User: The target is the siderophore-interacting protein C-terminal domain-containing protein from Microbacterium.

Target sequence: MTVSTDSPLFLFAGDSSDVPYVQATLERLPVDAFGHVFLEVATSVQIQSLRRPEGMSVHWLCRTDVGVDATMSPRGARLEAATRAWLSEWMCGSDSGPRIIWIGATTIPAMSRLHDEIHHHHAG

Starting nanobody, numbered sequentially rather than by an antibody scheme: QVQLVETGGGLVQAGGSLRLSCAASGNDVFINDMGWYRQAPGKQRELVAAIYGNGRTDYADSVQGRFTISRDNAKNAVYLQMNSLTPEDTAVYFCNAEFFPYVVTTGLQEYWGQGTQVTVSS

This is the structural model for those sequences.
């Protein structure tokens, strides 16, 4: 199926507290929606199946490393890193297609700052 | 920034049909959901029909089977085919759109049309 050239690229970035909102929103998106979801959780037991369009990739970011010496990253660290990598990939190239970016986990200072940073540089 | 242009209202005899149209436009927005609400004098506005970004539809029980909502995504237009009309369908019909602003969004936002009068005579 060919995706419309007017379709936006979606990003949803949040933590476990944002899952109900993200789930509800994914279910309302067009069937050909394309984009990425980053959801930070403490451990893999919080990972859950989300109904979504095929083009919406969900990436669960566990604060606890799998396997050897489990070290818990600070809240928001993995989420911020993933989100900034995404912005570097999709916002700084010659591709000027439209973007819809939702930043959750705003009780975490790093994510609140990221939200404000994007808003001030890109919102019209 | 979102504009809704409604057409197709008017006077019709009971048992007749009307087709409402609404086109949405706006800069830097993605129109996700569209629908029709109605308000009769002295009553609260109620949902008539909605069509979501994923193509799913909802209808009020009172119009199920008689009304059909459809959408043209290329035009950001929504249509309401109203068949077997009765005087109880008399109301102002409002187009509604829910959209995401580009770039950073707080979620879906909504905008309402000005309304178009539908009057069904007995």
């Amino acid at each position: 199926m060919t995706v419309s050239t007017d379709s936006p690229l979606f990003l949803f970035a949040g933590d476990s507290s944002d899952v109900p909102y993200v789930q509800a929103t994914l279910e309302r998106l067009p069937v050909d929606a394309f984009g990425h979801v980053f959801l930070e959780v403490a451990t893999s037991v919080q990972i859950q199946s989300l109904r979504r369009p095929e083009g919406m990739s969900v990436h669960w970011l566990c604060r606890t490393d799998v396997g050897v010496d489990a070290t818990m990253s600070p809240r928001g660290a993995r989420l911020e890193a993933a989100t900034r990598a995404w912005l570097s990939e999709w916002m700084c190239g010659s591709d000027s297609g439209p973007r819809i970016i939702w930043i959750g986990a705003t009780t975490i200072p790093a994510m609140s700052r990221l939200h404000d940073e994007i808003h001030h540089h890109h919102a019209g | 920034q979102v504009q809704l242009v409604e057409t197709g209202g008017g006077l019709v005899q009971a048992g007749g049909s009307l087709r409402l149209s609404c086109a949405a436009s706006g800069n830097d927005v993605f129109i996700n959901d569209m629908g029709w609400y109605r308000q009769a004098p002295g009553k609260q506005r109620e949902l008539v029909a909605a069509i979501y970004g994923n193509g799913r539809t909802d209808y009020a029980d009172s119009v199920q089977g008689r009304f059909t909502i459809s959408r043209d995504n290329a035009k950001n237009a929504v249509y309401l085919q109203m068949n077997s009309l009765t005087p109880e369908d008399t109301a102002v019909y409002f187009c509604n759109a829910e959209f995401f602003p580009y770039v950073v969004t707080t979620g879906l936002q909504e905008y309402w049309g000005q309304g178009t009068q539908v009057t069904v005579s007995s």

Advisor: Nothing here is measured: all structures and effects on binding are a model's predictions.

User: The first step is G53W in CDR2, where the binder's glycine only grazes target R28, L29 and P30. True or false: relative to the starting design, G53W would favor binding.

Advisor: False; it is predicted to disfavor binding heavily. The variant has no reliable docked arrangement, so its contacts cannot be read. Glycine has no side chain and lets a loop lie very close to its partner, which may leave no room for tryptophan. The starting design remains the baseline.

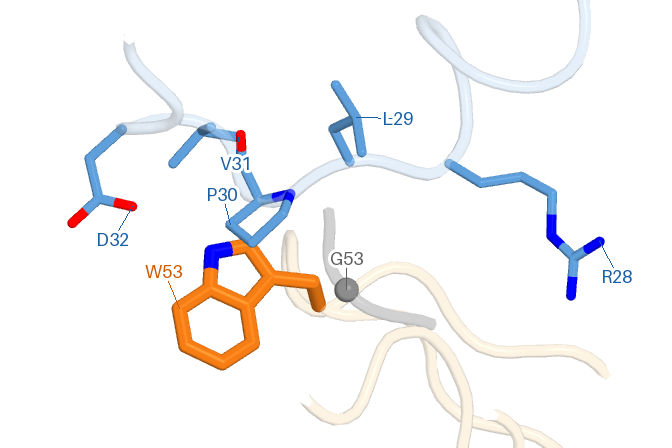
G53W overlaid on the earlier pose near target R28, L29 and P30, with the old side chain gray, the new one orange and target residues blue. Here and below, any dashes link polar atoms that lie close in one sampled model; the text goes by what most predictions agree on, which may be fewer bonds.

User: Binder N54, also in CDR2, hydrogen-bonds to the backbone of target E27, and its own backbone bonds to those of R28 and L29. Does N54S do anything to binding at all?

Advisor: Not really, it's predicted to be about neutral. Serine loses the E27 bond but keeps the backbone pairing and rests against R28, while binder V103 gains a backbone bond to target R99. Main-chain bonds need no particular side chain, which may explain the tolerance. N54 stays.

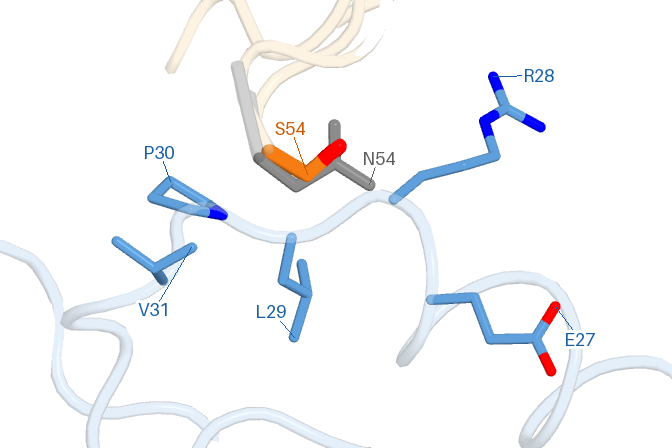
N54S beside target E27, R28, L29 and P30.

User: In CDR3, binder V103 pairs its backbone with target I101 and touches H122. In deciding what to keep, should we expect V103L to bind worse than the baseline?

Advisor: No, it is predicted to bind better. Leucine pairs with the backbone of both R99 and I101, on a target strand, and reaches I118, H122 and A123. Binder N54 also settles against target R28. The longer nonpolar side chain probably fills the space beside the target's helix more fully. V103L joins the baseline.

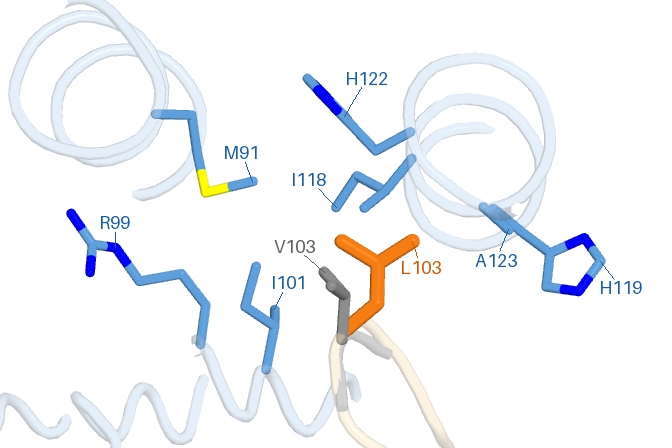
V103L among target R99, I101, I118, H122 and A123.

User: Binder F30, in CDR1, lies against target P8, F10, P30 and I100. Good or bad for binding: F30Q?

Advisor: Bad, by the prediction. Glutamine keeps only P8 and I100. Elsewhere, binder D33 and N54 lose their close fit against target R28, and binder F100 loses target F12. A flexible polar amide is probably a poor substitute for a ring in such a hydrophobic patch. F30 stays.

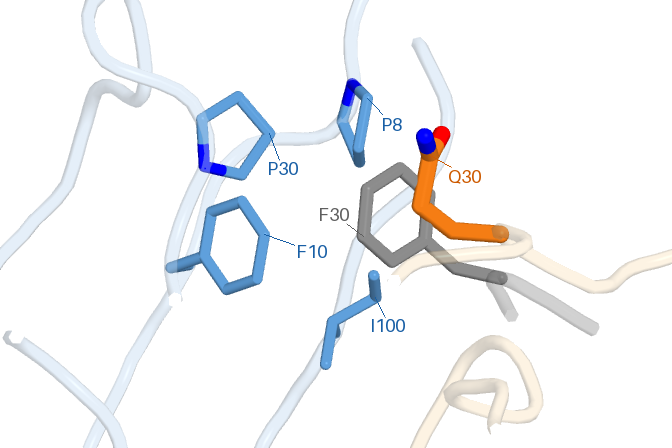
F30Q with target P8, F10, P30 and I100.

User: Binder N32, in CDR1, hydrogen-bonds to the backbone of target R28 and touches L29. Report the expected binding outcome of N32D relative to the baseline.

Advisor: Likely impaired, and severely. The model cannot place this variant with confidence. Aspartate is about the size of asparagine, so charge is the likelier cause: a carboxylate would be costly to bury against a leucine and backbone carbonyls, even with an arginine nearby. The replacement is dropped.

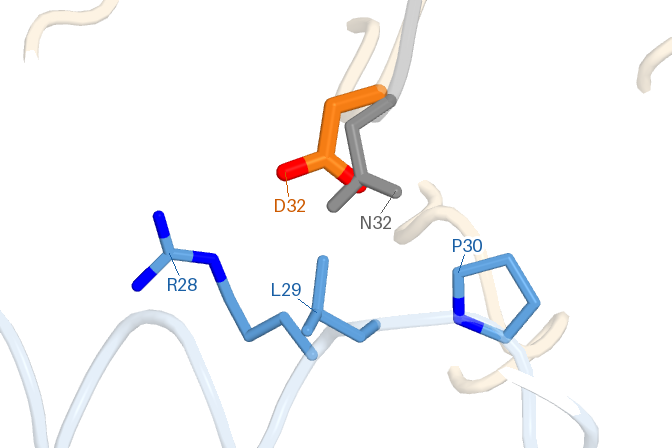
N32D overlaid on the earlier pose near target R28, L29 and P30.

User: Binder D28, in CDR1, has no lasting contact with the target. Does D28I reduce the binder's affinity?

Advisor: Yes, predicted affinity falls sharply, and no dependable complex emerges. The contacts don't explain this. Aspartate might help shape CDR1 in a way that a branched hydrophobic residue cannot, but that is a guess. D28 stays.

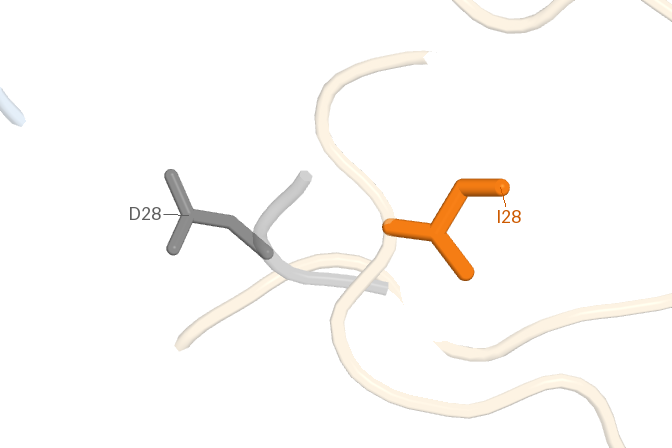
D28I overlaid on the earlier pose, with no target residue close enough to be drawn.

User: In the current baseline, binder G53 makes a backbone hydrogen bond with the backbone of target R28. True or false: G53M would favor binding.

Advisor: False; it is predicted to disfavor binding strongly, with no trustworthy pose. Methionine is slimmer and more flexible than tryptophan, yet fares similarly. That suggests very little room where the two backbones meet, or a loop shape that needs glycine. The baseline is unchanged.

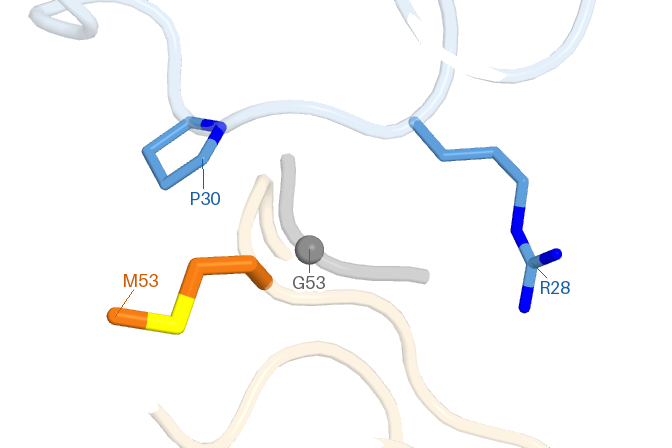
G53M near target R28 and P30.

User: Back to binder N32, with its bond to the target's R28 backbone and its contact with L29. Does N32F do anything to binding at all?

Advisor: Yes, it weakens predicted binding, though less drastically than aspartate. The ring lies against target T25, R28 and L29, and the hydrogen bond is gone. Touching more residues need not mean fitting better, and a rigid ring may be too bulky here. It is not kept.

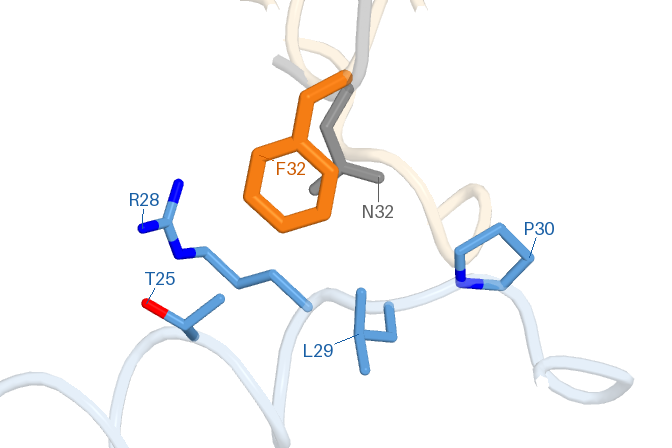
N32F against target T25, R28, L29 and P30.

User: The next step combines N32D, G53N and T105I. Binder N32 and G53 both bond to the target's R28 backbone. T105, in CDR3, pairs with the backbone of target I101 and I103 and touches W102. Should this variant be expected to bind worse than the baseline?

Advisor: Yes, it is predicted to bind far worse, and its position on the target is uncertain. N32D was already very damaging alone, and G53N adds a side chain where others have been poorly tolerated. Either could account for the result, so it says little about T105I. None is carried forward.

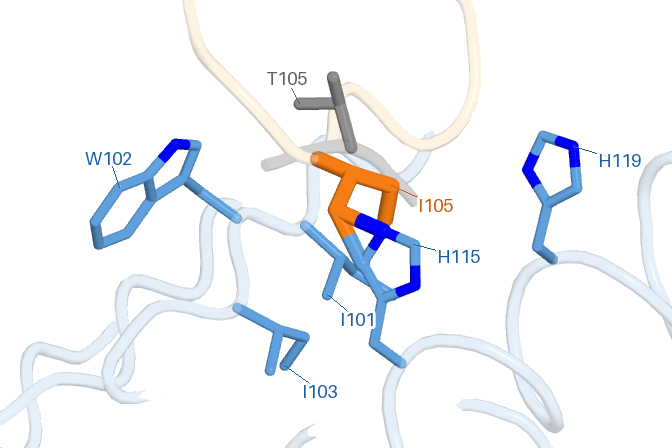
T105I near target I101, W102, I103, H115 and H119.

User: Now G53W is made on the baseline that carries V103L, where the glycine bonds to the target's R28 backbone. Good or bad for binding?

Advisor: Very bad, according to the model, which again finds no convincing way to dock it. The improvement in CDR3 apparently cannot offset crowding in CDR2. Glycine stays.

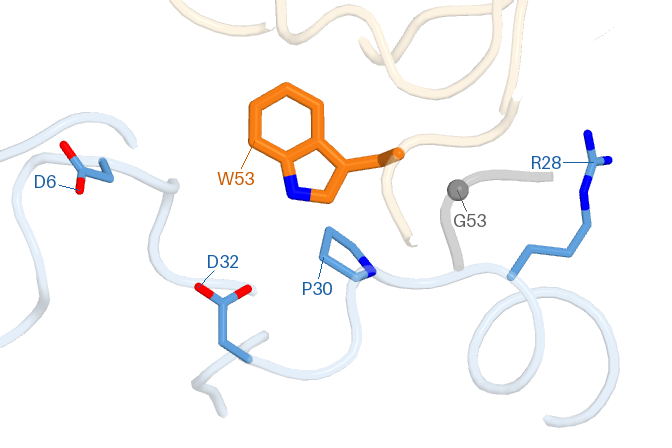
G53W near target D6, R28, P30 and D32.

User: Binder E98, in CDR3, forms a salt bridge with target R28. Report the expected binding outcome of E98L relative to the baseline.

Advisor: Likely improved. Leucine only brushes R28, the salt bridge disappears, and binder D33 loses some close contact with that arginine, so the contacts don't explain the gain. One possibility is that D33, which also pairs with R28 in the starting design, makes a second acid unnecessary, and that glutamate costs more to strip of water than it returns. E98L joins the baseline.

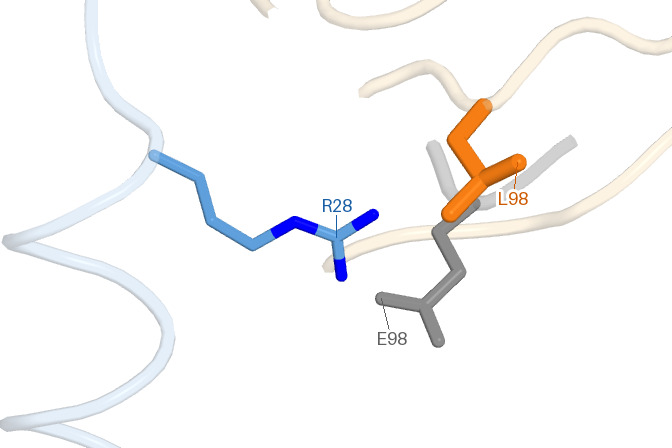
E98L next to target R28.

User: The next step brings N32L, Y52F and F99Y. Binder N32 bonds to the target's R28 backbone, Y52 in CDR2 just grazes R28, and F99 in CDR3 has no consistent target contact. Does this set reduce affinity?

Advisor: No, predicted affinity increases. L32 gives up the hydrogen bond and nestles against target R28 and L29, F52 now leans on R28, and Y99 still makes no regular contact. Binder F100 loses its contact with target L29. Arginine has a hydrocarbon stretch that nonpolar neighbors can cover, and leucine may suit position 32 by being uncharged and smaller than phenylalanine. No single replacement can take the credit, and all three enter the baseline.

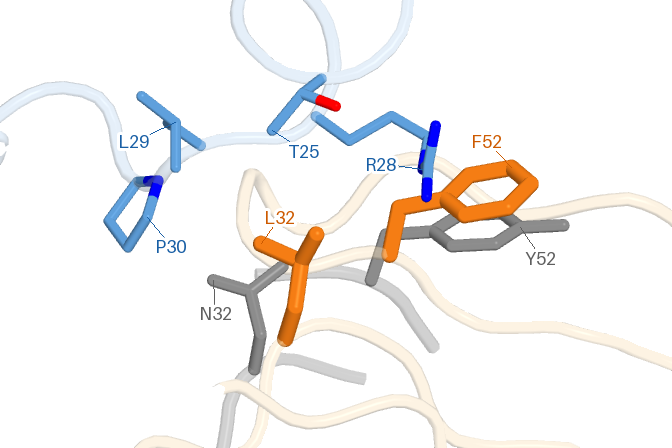
N32L and Y52F around target T25, R28, L29 and P30.

User: Next come G26R, F100I and T105S. Binder G26, in CDR1, makes no stable target contact. In CDR3, F100 sits against target F12, T25 and I100, while T105 in this baseline touches I103, H115 and I118 and hydrogen-bonds to H115. True or false: this set would favor binding.

Advisor: False; it is predicted to disfavor binding greatly. R26 stays clear of the target, and binder I100 keeps only the target's I100. S105 pairs with the backbone of target I101 and I103 but loses threonine's contacts with the helix. Binder L108 trades its backbone bond to target Y21 for a packing contact. The smaller side chains at 100 and 105 probably leave hydrophobic surface uncovered, though the three effects cannot be separated. The baseline stands.

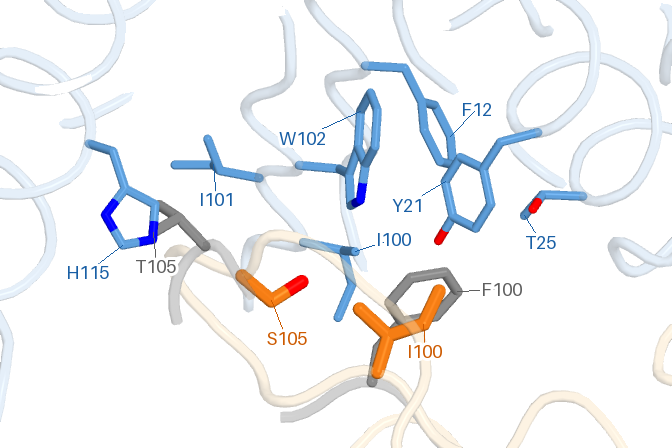
T105S and F100I with target F12, Y21, T25, I100, I101, W102 and H115.

User: Consider L32M, N54D and F100T. Binder L32 touches target R28 and L29, N54 bonds to the E27 and R28 backbone and rests on R28, and F100 covers F12, T25 and I100. Should we expect this variant to bind worse than the baseline?

Advisor: Yes, much worse in the prediction, with no credible pose to inspect. Threonine removes the ring from a hydrophobic patch, aspartate puts a negative charge near backbone carbonyls, and methionine changes the shape at 32. Any of these could contribute, and none is kept.

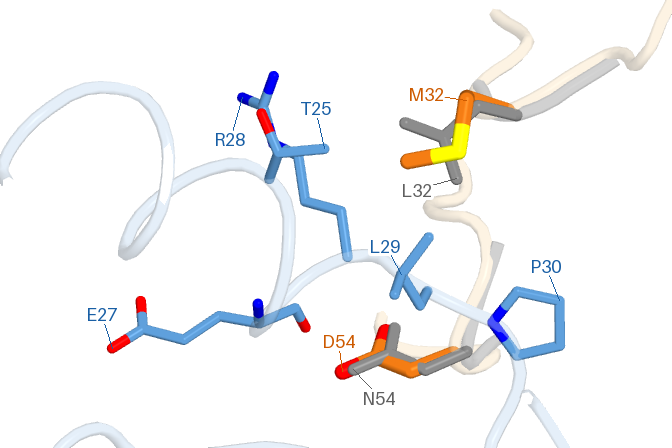
N54D and L32M near target T25, E27, R28, L29 and P30.

User: Take L32E, F52I and V104D. Binder L32 lies against target R28 and L29, F52 against R28, and V104 in CDR3 lightly touches I101 and H119. Good or bad for binding?

Advisor: Very bad, as modelled; the binder has no well-defined placement. Two nonpolar residues become acids, and the ring beside R28 is removed. A penalty for burying charge at 32 would agree with N32D, but this step isolates no cause. The set is dropped.

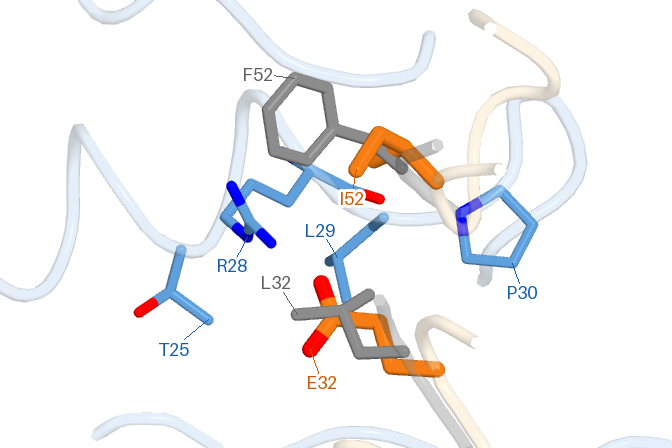
L32E and F52I near target T25, R28, L29 and P30.

User: Which design is best overall?

Advisor: The one carrying N32L, Y52F, E98L, F99Y and V103L. It is predicted to bind far better than the starting design, with a confidently modelled interface.

Its sequence: QVQLVETGGGLVQAGGSLRLSCAASGNDVFILDMGWYRQAPGKQRELVAAIFGNGRTDYADSVQGRFTISRDNAKNAVYLQMNSLTPEDTAVYFCNALYFPYLVTTGLQEYWGQGTQVTVSS

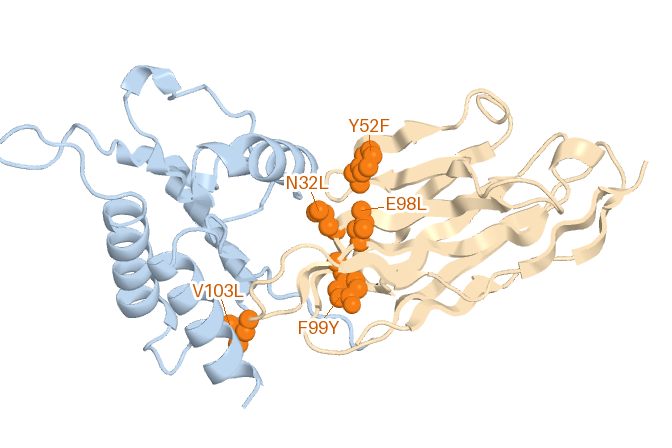
The whole final complex, with the target pale blue, the binder pale orange and the side chains that differ from the start as orange spheres.

User: What does this target want from a binder?

Advisor: Around target R28, the predictions favor close backbone contact and a largely nonpolar surround. Binder G53 and N54 bond to the target's backbone, L32 and F52 flank the arginine, and D33 supplies the salt bridge. Leucine is preferred to a second acid at 98, and serine is tolerated at 54.

On the hydrophobic surface around target F10, F12 and I100, they favor aromatic rings. The final design has F30, F100 and Y102 there, though only F30 is tested alone. Further along CDR3, they favor leucine at 103, which in the final design pairs with the backbone of target R99 and touches M91 and H122. Binder T105 meets target I103, H115 and I118, and L108 bonds to Y21.

The predictions argue against adding a side chain at binder position 53, an acid or a large ring at 32, glutamine at 30, and isoleucine at 28, even though that position lies off the interface. Smaller side chains at 100 and 105 also look unfavorable, but that evidence comes only from combined replacements.